The target is TniQ from Cupriavidus, a protein of the transposition machinery; the chain shown may be one domain of it. The binder is a minibinder of 80 residues. Structures and binding outcomes alike are computed here, and none of them has been measured.

The target sequence is: MQHEPCCPEGVRPWPVAPRPFDDEAFGGWLGRLAARYQISVEQLWQIGGLGAYPALTNAGWLPFPPMNEQALCRLACLTHVGIQRLEALQTPTAWVSDRDQLPYCFECLLLNPVDVSSPRWKRDWLDPRTAVCQVPGHRMNTLAPCRLRICRNLTAVLWKVRKRQRRSS

The site lies mostly on helices. One carries Cys146, Arg147, Arg149 and Ile150; further along the chain, Trp159, Lys160, Lys163, Arg164 and Arg167 add an aromatic ring and more positive charge. Beside them run a short strand, Thr142 and Leu143, and loop residues Asp100, Gln101 and Ala144. It is a strongly basic surface with a small greasy patch around Ile150.

The starting binder sequence is: MEIYEKIADILAEEYEKTYDDEVAKKILVFHYYILAEFGYVPERMAKRLLEGVIKYSKNPLLKEDAYEAVDDNKEMKAKQ

The starting design met this surface with two helices. On helix 2, Lys25 paired with the target's Asp100, Tyr32 lay against Cys146, Arg147 and Ile150, Leu35 touched Ile150, and Ala36 sat on Arg149. Helix 4 supplied a run of acids, Asp65, Glu68, Asp71, Asp72 and Glu75, that formed salt bridges with the target's arginines and lysines, while Met76 reached Ile150. Each variant below was made from the working design, meaning the best one found up to that point.

Binding of this binder to the target, given leucine 35 to tyrosine, was predicted to drop sharply, and the working design was kept. Leu35, on helix 2, had rested against the target's Ile150. With tyrosine there, the model could not place the binder reliably, so no new contacts can be read. The larger, more polar side chain was probably a poor fit for a spot that leucine had filled.

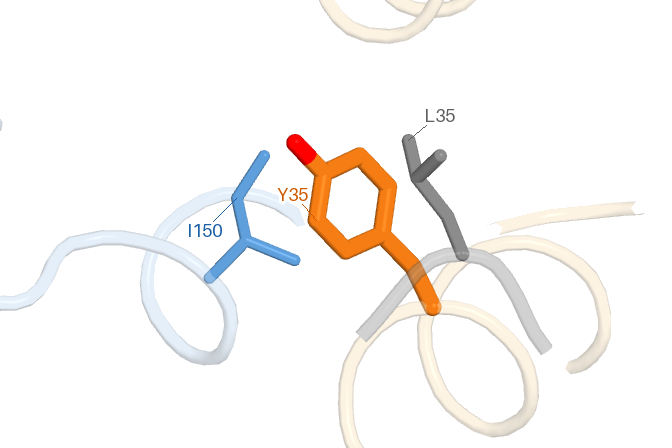
Leucine 35 to tyrosine beside the target's Ile150, with the old side chain in gray, the new one in orange and the target in blue. Only one of the repeated predictions is pictured each time, with dashes for its possible hydrogen bonds; the text counts only contacts that most of the models share.

For the leucine 35 to tryptophan variant, the interface with the target was predicted to bind far worse, so the mutation was dropped. The contact at stake was the same one, Leu35 against the target's Ile150, and again no dependable placement emerged. Tryptophan is less polar than tyrosine but bulkier still, which suggests that size was at least part of the difficulty at this position.

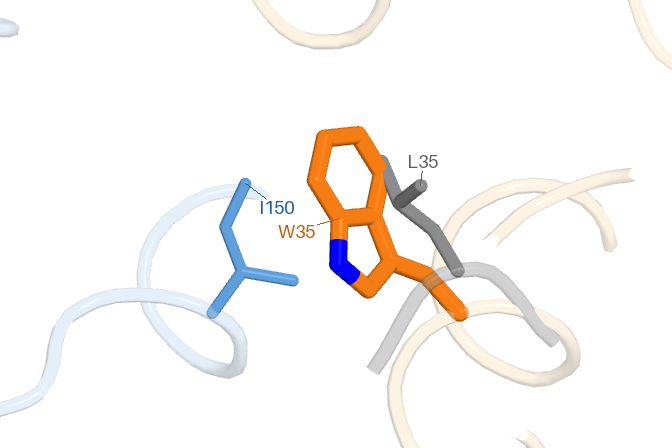
Leucine 35 to tryptophan, shown with the target's Ile150.

Binding of the target by this binder after three joint mutations, histidine 31 to phenylalanine, isoleucine 34 to valine and aspartate 65 to tyrosine, was predicted to improve, and the variant became the working design. Residues 31 and 34, on helix 2, had no steady contact with the target before or after. Asp65, on helix 4, had touched Ala144 and formed a salt bridge with Arg164. Tyr65 gave up that bridge, but hydrogen-bonded to Thr142 and to the backbone of Leu143 and lay against Leu143 and Ala144. A tyrosine can offer both a ring and a hydroxyl to such a surface, which may have helped, though the three mutations were not separated.

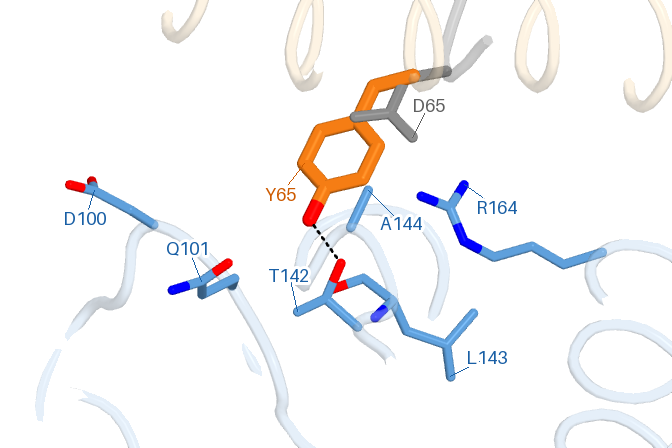
Aspartate 65 to tyrosine, near the target's Thr142, Leu143, Ala144 and Arg164.

The glutamate 68 to tyrosine variant was built from the working design. Toward the target, it was predicted to be the weaker binder, and it was set aside. Glu68, in the middle of helix 4, had made salt bridges with Arg147 and Arg164 of the target. Tyr68 still lay against both arginines and hydrogen-bonded to Arg164, but it carried no negative charge to pair with them, the likeliest reason for the loss. Nearby, Tyr65 shifted too, exchanging its contacts with Thr142 and the Leu143 side chain for others at Asp100 and Pro145.

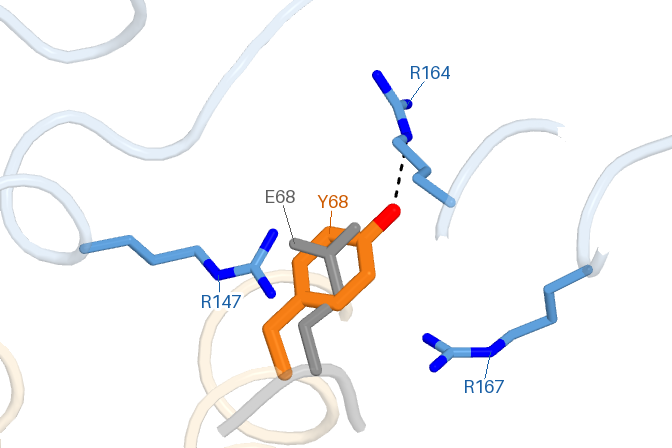
Glutamate 68 to tyrosine among the target's Arg147, Arg164 and Arg167.

Binding of this binder to the target, given leucine 61 to isoleucine, was predicted to rise, and the mutation was carried forward. Residue 61 sits at the start of helix 4, at the edge of the interface. Leu61 had packed against the target's Gln101; Ile61 made only marginal contact with Gln101 and Thr142. The direct contacts therefore became lighter, not richer, and they do not explain the gain.

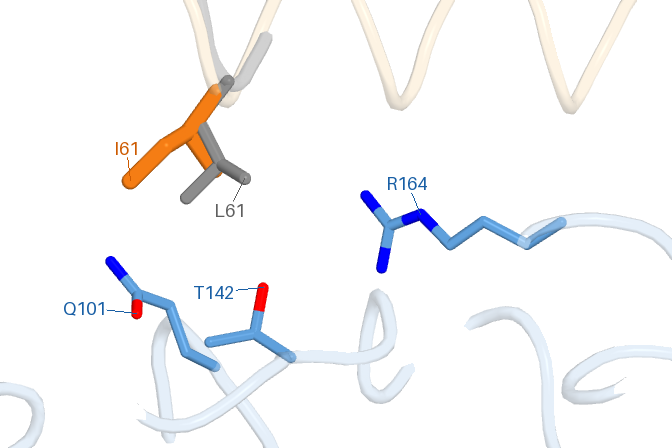
Leucine 61 to isoleucine, with the target's Gln101, Thr142 and Arg164.

For the variant combining tyrosine 33 to aspartate, leucine 35 to methionine and methionine 76 to serine, the interface with the target was predicted to bind worse, and the working design stood. Asp33 gained a salt bridge with the target's Arg149, where Tyr33 had made only slight contact. Met35 still packed against Ile150, as Leu35 had. Ser76, near the end of helix 4, lost Met76's hold on Ile150, and contacts made by Ala36, Glu64 and Tyr65 also disappeared. The small, polar serine could not replace methionine's greasy contact, which may have contributed, but the mutations came together and none can be blamed alone.

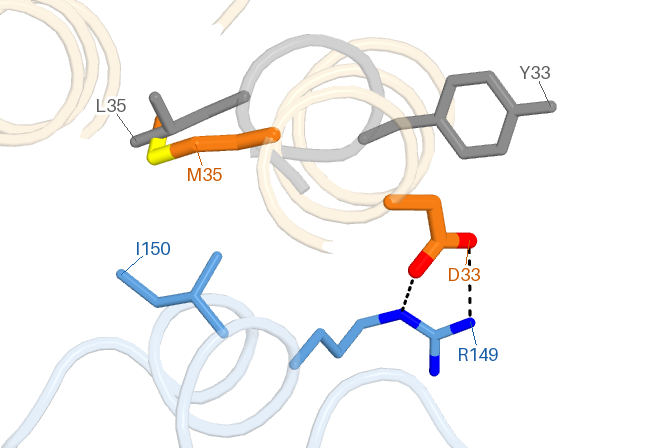
Leucine 35 to methionine and tyrosine 33 to aspartate, near the target's Arg149 and Ile150.

Binding of the target by this binder after glutamate 75 to histidine was predicted to deteriorate, and the mutation was not kept. Glu75, toward the end of helix 4, had hydrogen-bonded to the target's Trp159 and formed salt bridges with Lys160 and Lys163. His75 only grazed Trp159 and Lys160. Histidine offers no negative charge to a pair of lysines, so losing the salt bridges probably accounts for much of the decline. Tyr65 also lost its hydrogen bond to the Leu143 backbone.

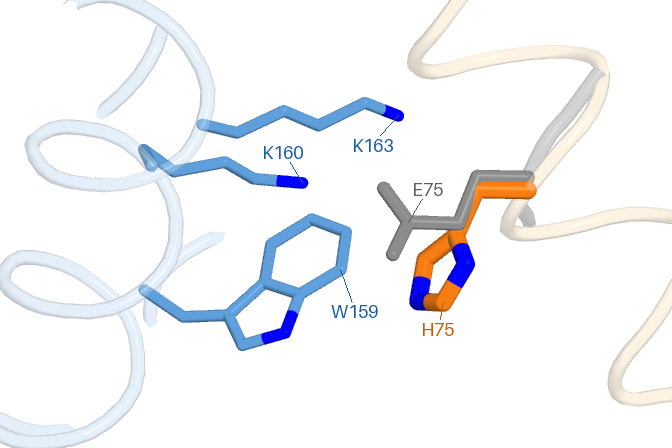
Glutamate 75 to histidine beside the target's Trp159, Lys160 and Lys163.

The glutamate 68 to aspartate variant was built from the working design. Toward the target, it was predicted to be the stronger binder, and it became the new working design. Glu68 had packed against Arg147 and Arg164 and formed salt bridges with both. Asp68 kept all of this and added a salt bridge with Arg167. Around it, Tyr67 came to rest on Arg167, the backbone of Glu64 hydrogen-bonded to the same arginine, and Asp72 packed against Lys160. The shorter acid kept the negative charge, and it seems to have suited this cluster of arginines better.

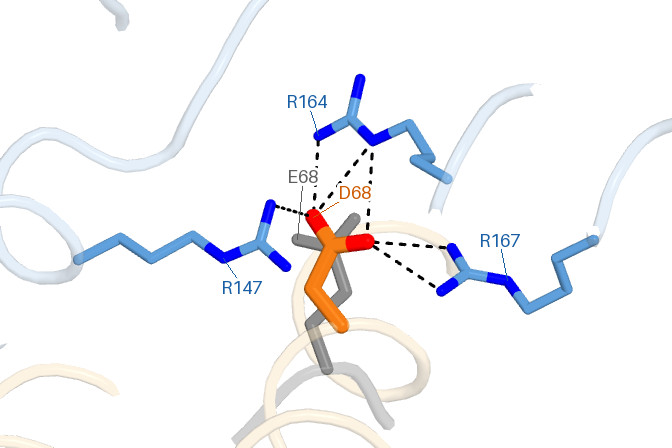
Glutamate 68 to aspartate amid the target's Arg147, Arg164 and Arg167.

Binding of this binder to the target, given tyrosine 32 to aspartate, was predicted to drop sharply, and the working design was retained. Tyr32, central on helix 2, had covered Cys146, Arg147 and Ile150 of the target. The aspartate variant gave no trustworthy placement. Aspartate might have been expected to attract Arg147, but it is small and charged, and probably could not stand in for an aromatic ring against Ile150 and Cys146.

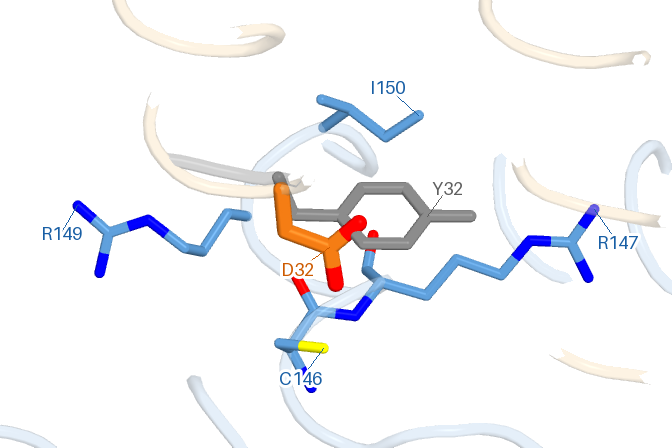
Tyrosine 32 to aspartate, laid onto the earlier design's pose, with the target's Cys146, Arg147, Arg149 and Ile150.

For the tyrosine 67 to leucine variant, the interface with the target was predicted to bind no differently, and the working design was left unchanged. Tyr67, on helix 4, had packed against the target's Arg167, and Leu67 did the same. The contact apparently needs some side-chain bulk here but not an aromatic ring.

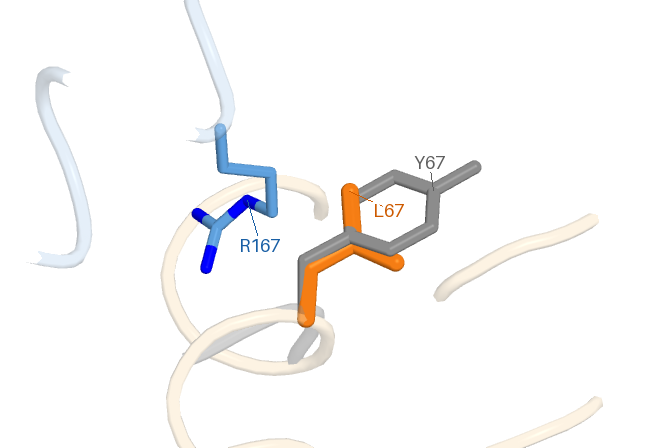
Tyrosine 67 to leucine against the target's Arg167.

Binding of the target by this binder after alanine 36 to glutamate was predicted to remain comparable, so the mutation was not adopted. Ala36, on helix 2, had packed against the target's Arg149. Glu36 kept that contact and added a salt bridge with the same arginine. Opposite charges met as one would hope, yet no net gain was predicted, and the contacts do not show what offset it.

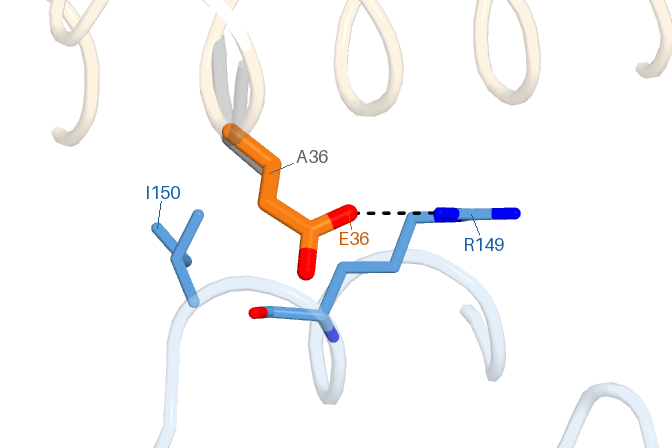
Alanine 36 to glutamate, near the target's Arg149 and Ile150.

The tyrosine 32 to arginine variant was built from the working design. Toward the target, it was predicted to be by far the weaker binder, and it was discarded. Tyr32's contacts with Cys146, Arg147 and Ile150 were again at stake, and the model found no convincing placement. Arginine is long where aspartate is short, and positive where aspartate is negative, yet both failed here. What they share is a charge in place of an aromatic ring, the likelier problem.

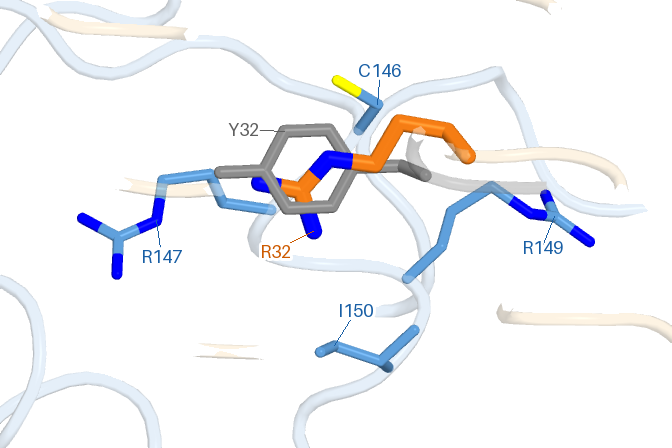
Tyrosine 32 to arginine, with the target's Cys146, Arg147, Arg149 and Ile150.

Binding of this binder to the target, given glutamate 64 to leucine, was predicted to stay level, and the working design did not change. Glu64, near the start of helix 4, had packed against the target's Arg164 and formed a salt bridge with it, while its backbone hydrogen-bonded to Arg167. Leu64 kept only the packing, and Tyr67 let go of Arg167. Since these losses carried no predicted cost, the salt bridge at this position seems to contribute little.

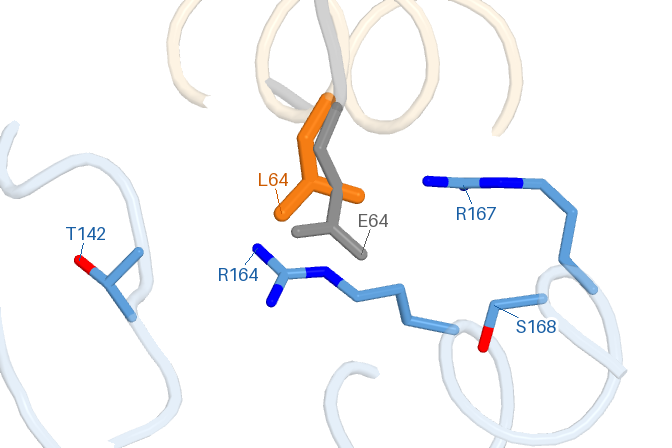
Glutamate 64 to leucine, near the target's Thr142, Arg164, Arg167 and Ser168.

For the variant combining alanine 36 to methionine, aspartate 71 to glutamine and glutamate 75 to phenylalanine, the interface with the target was predicted to bind far worse, and the working design was kept. Ala36 had sat on Arg149, Asp71 had paired with Arg167, and Glu75 had engaged Trp159, Lys160 and Lys163. No reliable placement survived. Two acids facing basic target residues were removed at once, which plausibly hurt, but the three mutations cannot be told apart.

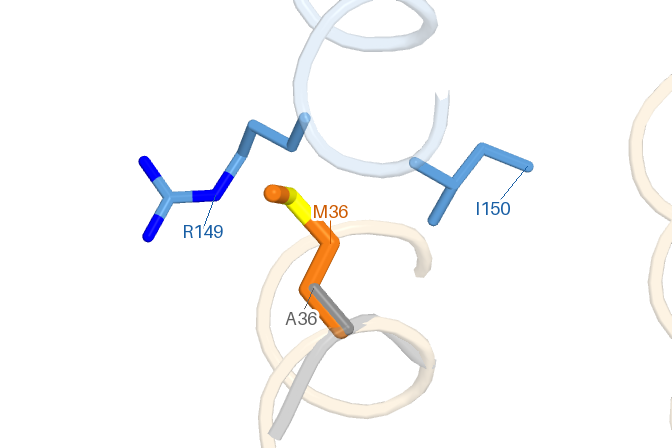
Alanine 36 to methionine, laid onto the earlier design's pose, with the target's Arg149 and Ile150.

Binding of the target by this binder after tyrosine 65 to lysine was predicted to deteriorate severely, and the mutation was rejected. Tyr65 had hydrogen-bonded to Thr142 and to the backbone of Leu143, and had packed against Thr142, Leu143 and Ala144. With lysine, the binder could not be placed with any confidence. Lysine lacks the ring that had covered these residues, a probable cause of the loss.

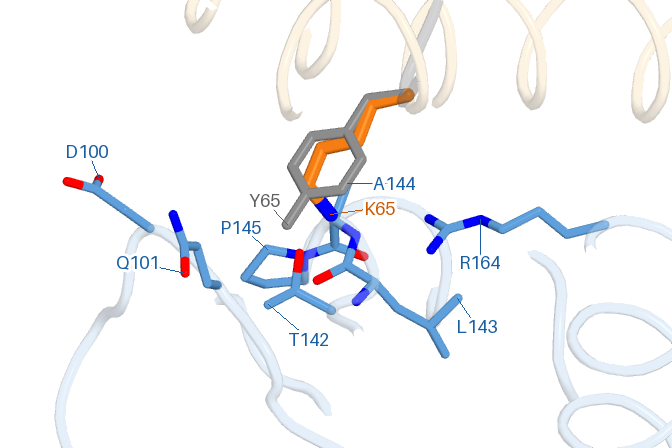
Tyrosine 65 to lysine, laid onto the earlier design's pose, near the target's Thr142, Leu143, Ala144 and Arg164.

The variant combining tyrosine 32 to aspartate, glutamate 64 to glutamine and aspartate 72 to glutamate was built from the working design. Toward the target, it was predicted to be much the weaker binder, and it was not carried forward. Asp72, on helix 4, had formed salt bridges with Arg147 and Lys160 and packed against Ile150 and Lys160; no placement was dependable enough to show what Glu72 did. Tyrosine 32 to aspartate alone had brought a similarly large predicted loss, so it may suffice to explain this one, leaving the other two mutations unjudged.

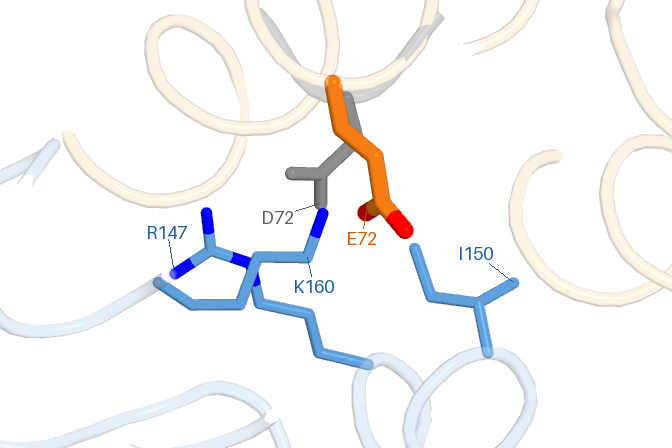
Aspartate 72 to glutamate, laid onto the earlier design's pose, with the target's Arg147, Ile150 and Lys160.

The best design overall was therefore the one reached with glutamate 68 to aspartate. It differs from the start at five positions, Phe31, Val34, Ile61, Tyr65 and Asp68, and was predicted to bind far better than the starting design.

The final binder sequence is: MEIYEKIADILAEEYEKTYDDEVAKKILVFFYYVLAEFGYVPERMAKRLLEGVIKYSKNPILKEYAYDAVDDNKEMKAKQ

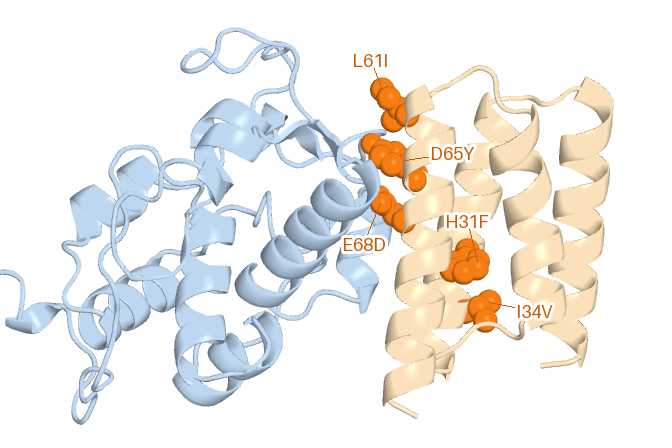
The whole final complex, with the target in pale blue, the binder in pale orange and the side chains that differ from the start as orange spheres.

Taken together, the predictions favor a binder that sets a greasy helix face against Ile150 and a row of acids against the target's arginines and lysines. On helix 2, position 32 wants its tyrosine; aspartate and arginine both failed there. Position 35 wants a flexible, greasy side chain of modest size: leucine served, tyrosine and tryptophan did not, and methionine kept the contact but was tried only in a weaker combination. On helix 4, position 68 wants a negative charge, with aspartate favored over glutamate and both over tyrosine. Position 75 favors glutamate, facing Trp159 and two lysines, over histidine. Position 65 favors tyrosine, against Thr142, Leu143 and Ala144, and lysine should be avoided there. Asp71 and Asp72 make salt bridges that look valuable, but they were changed only alongside other residues, so their worth is unproven even within the predictions. Positions 36, 64 and 67 are more forgiving, since glutamate, leucine and leucine respectively made no predicted difference. An added salt bridge, as at position 36, is thus no guarantee of a gain; the predictions reward acids at particular places, and penalize charge where an aromatic ring covers the greasy patch.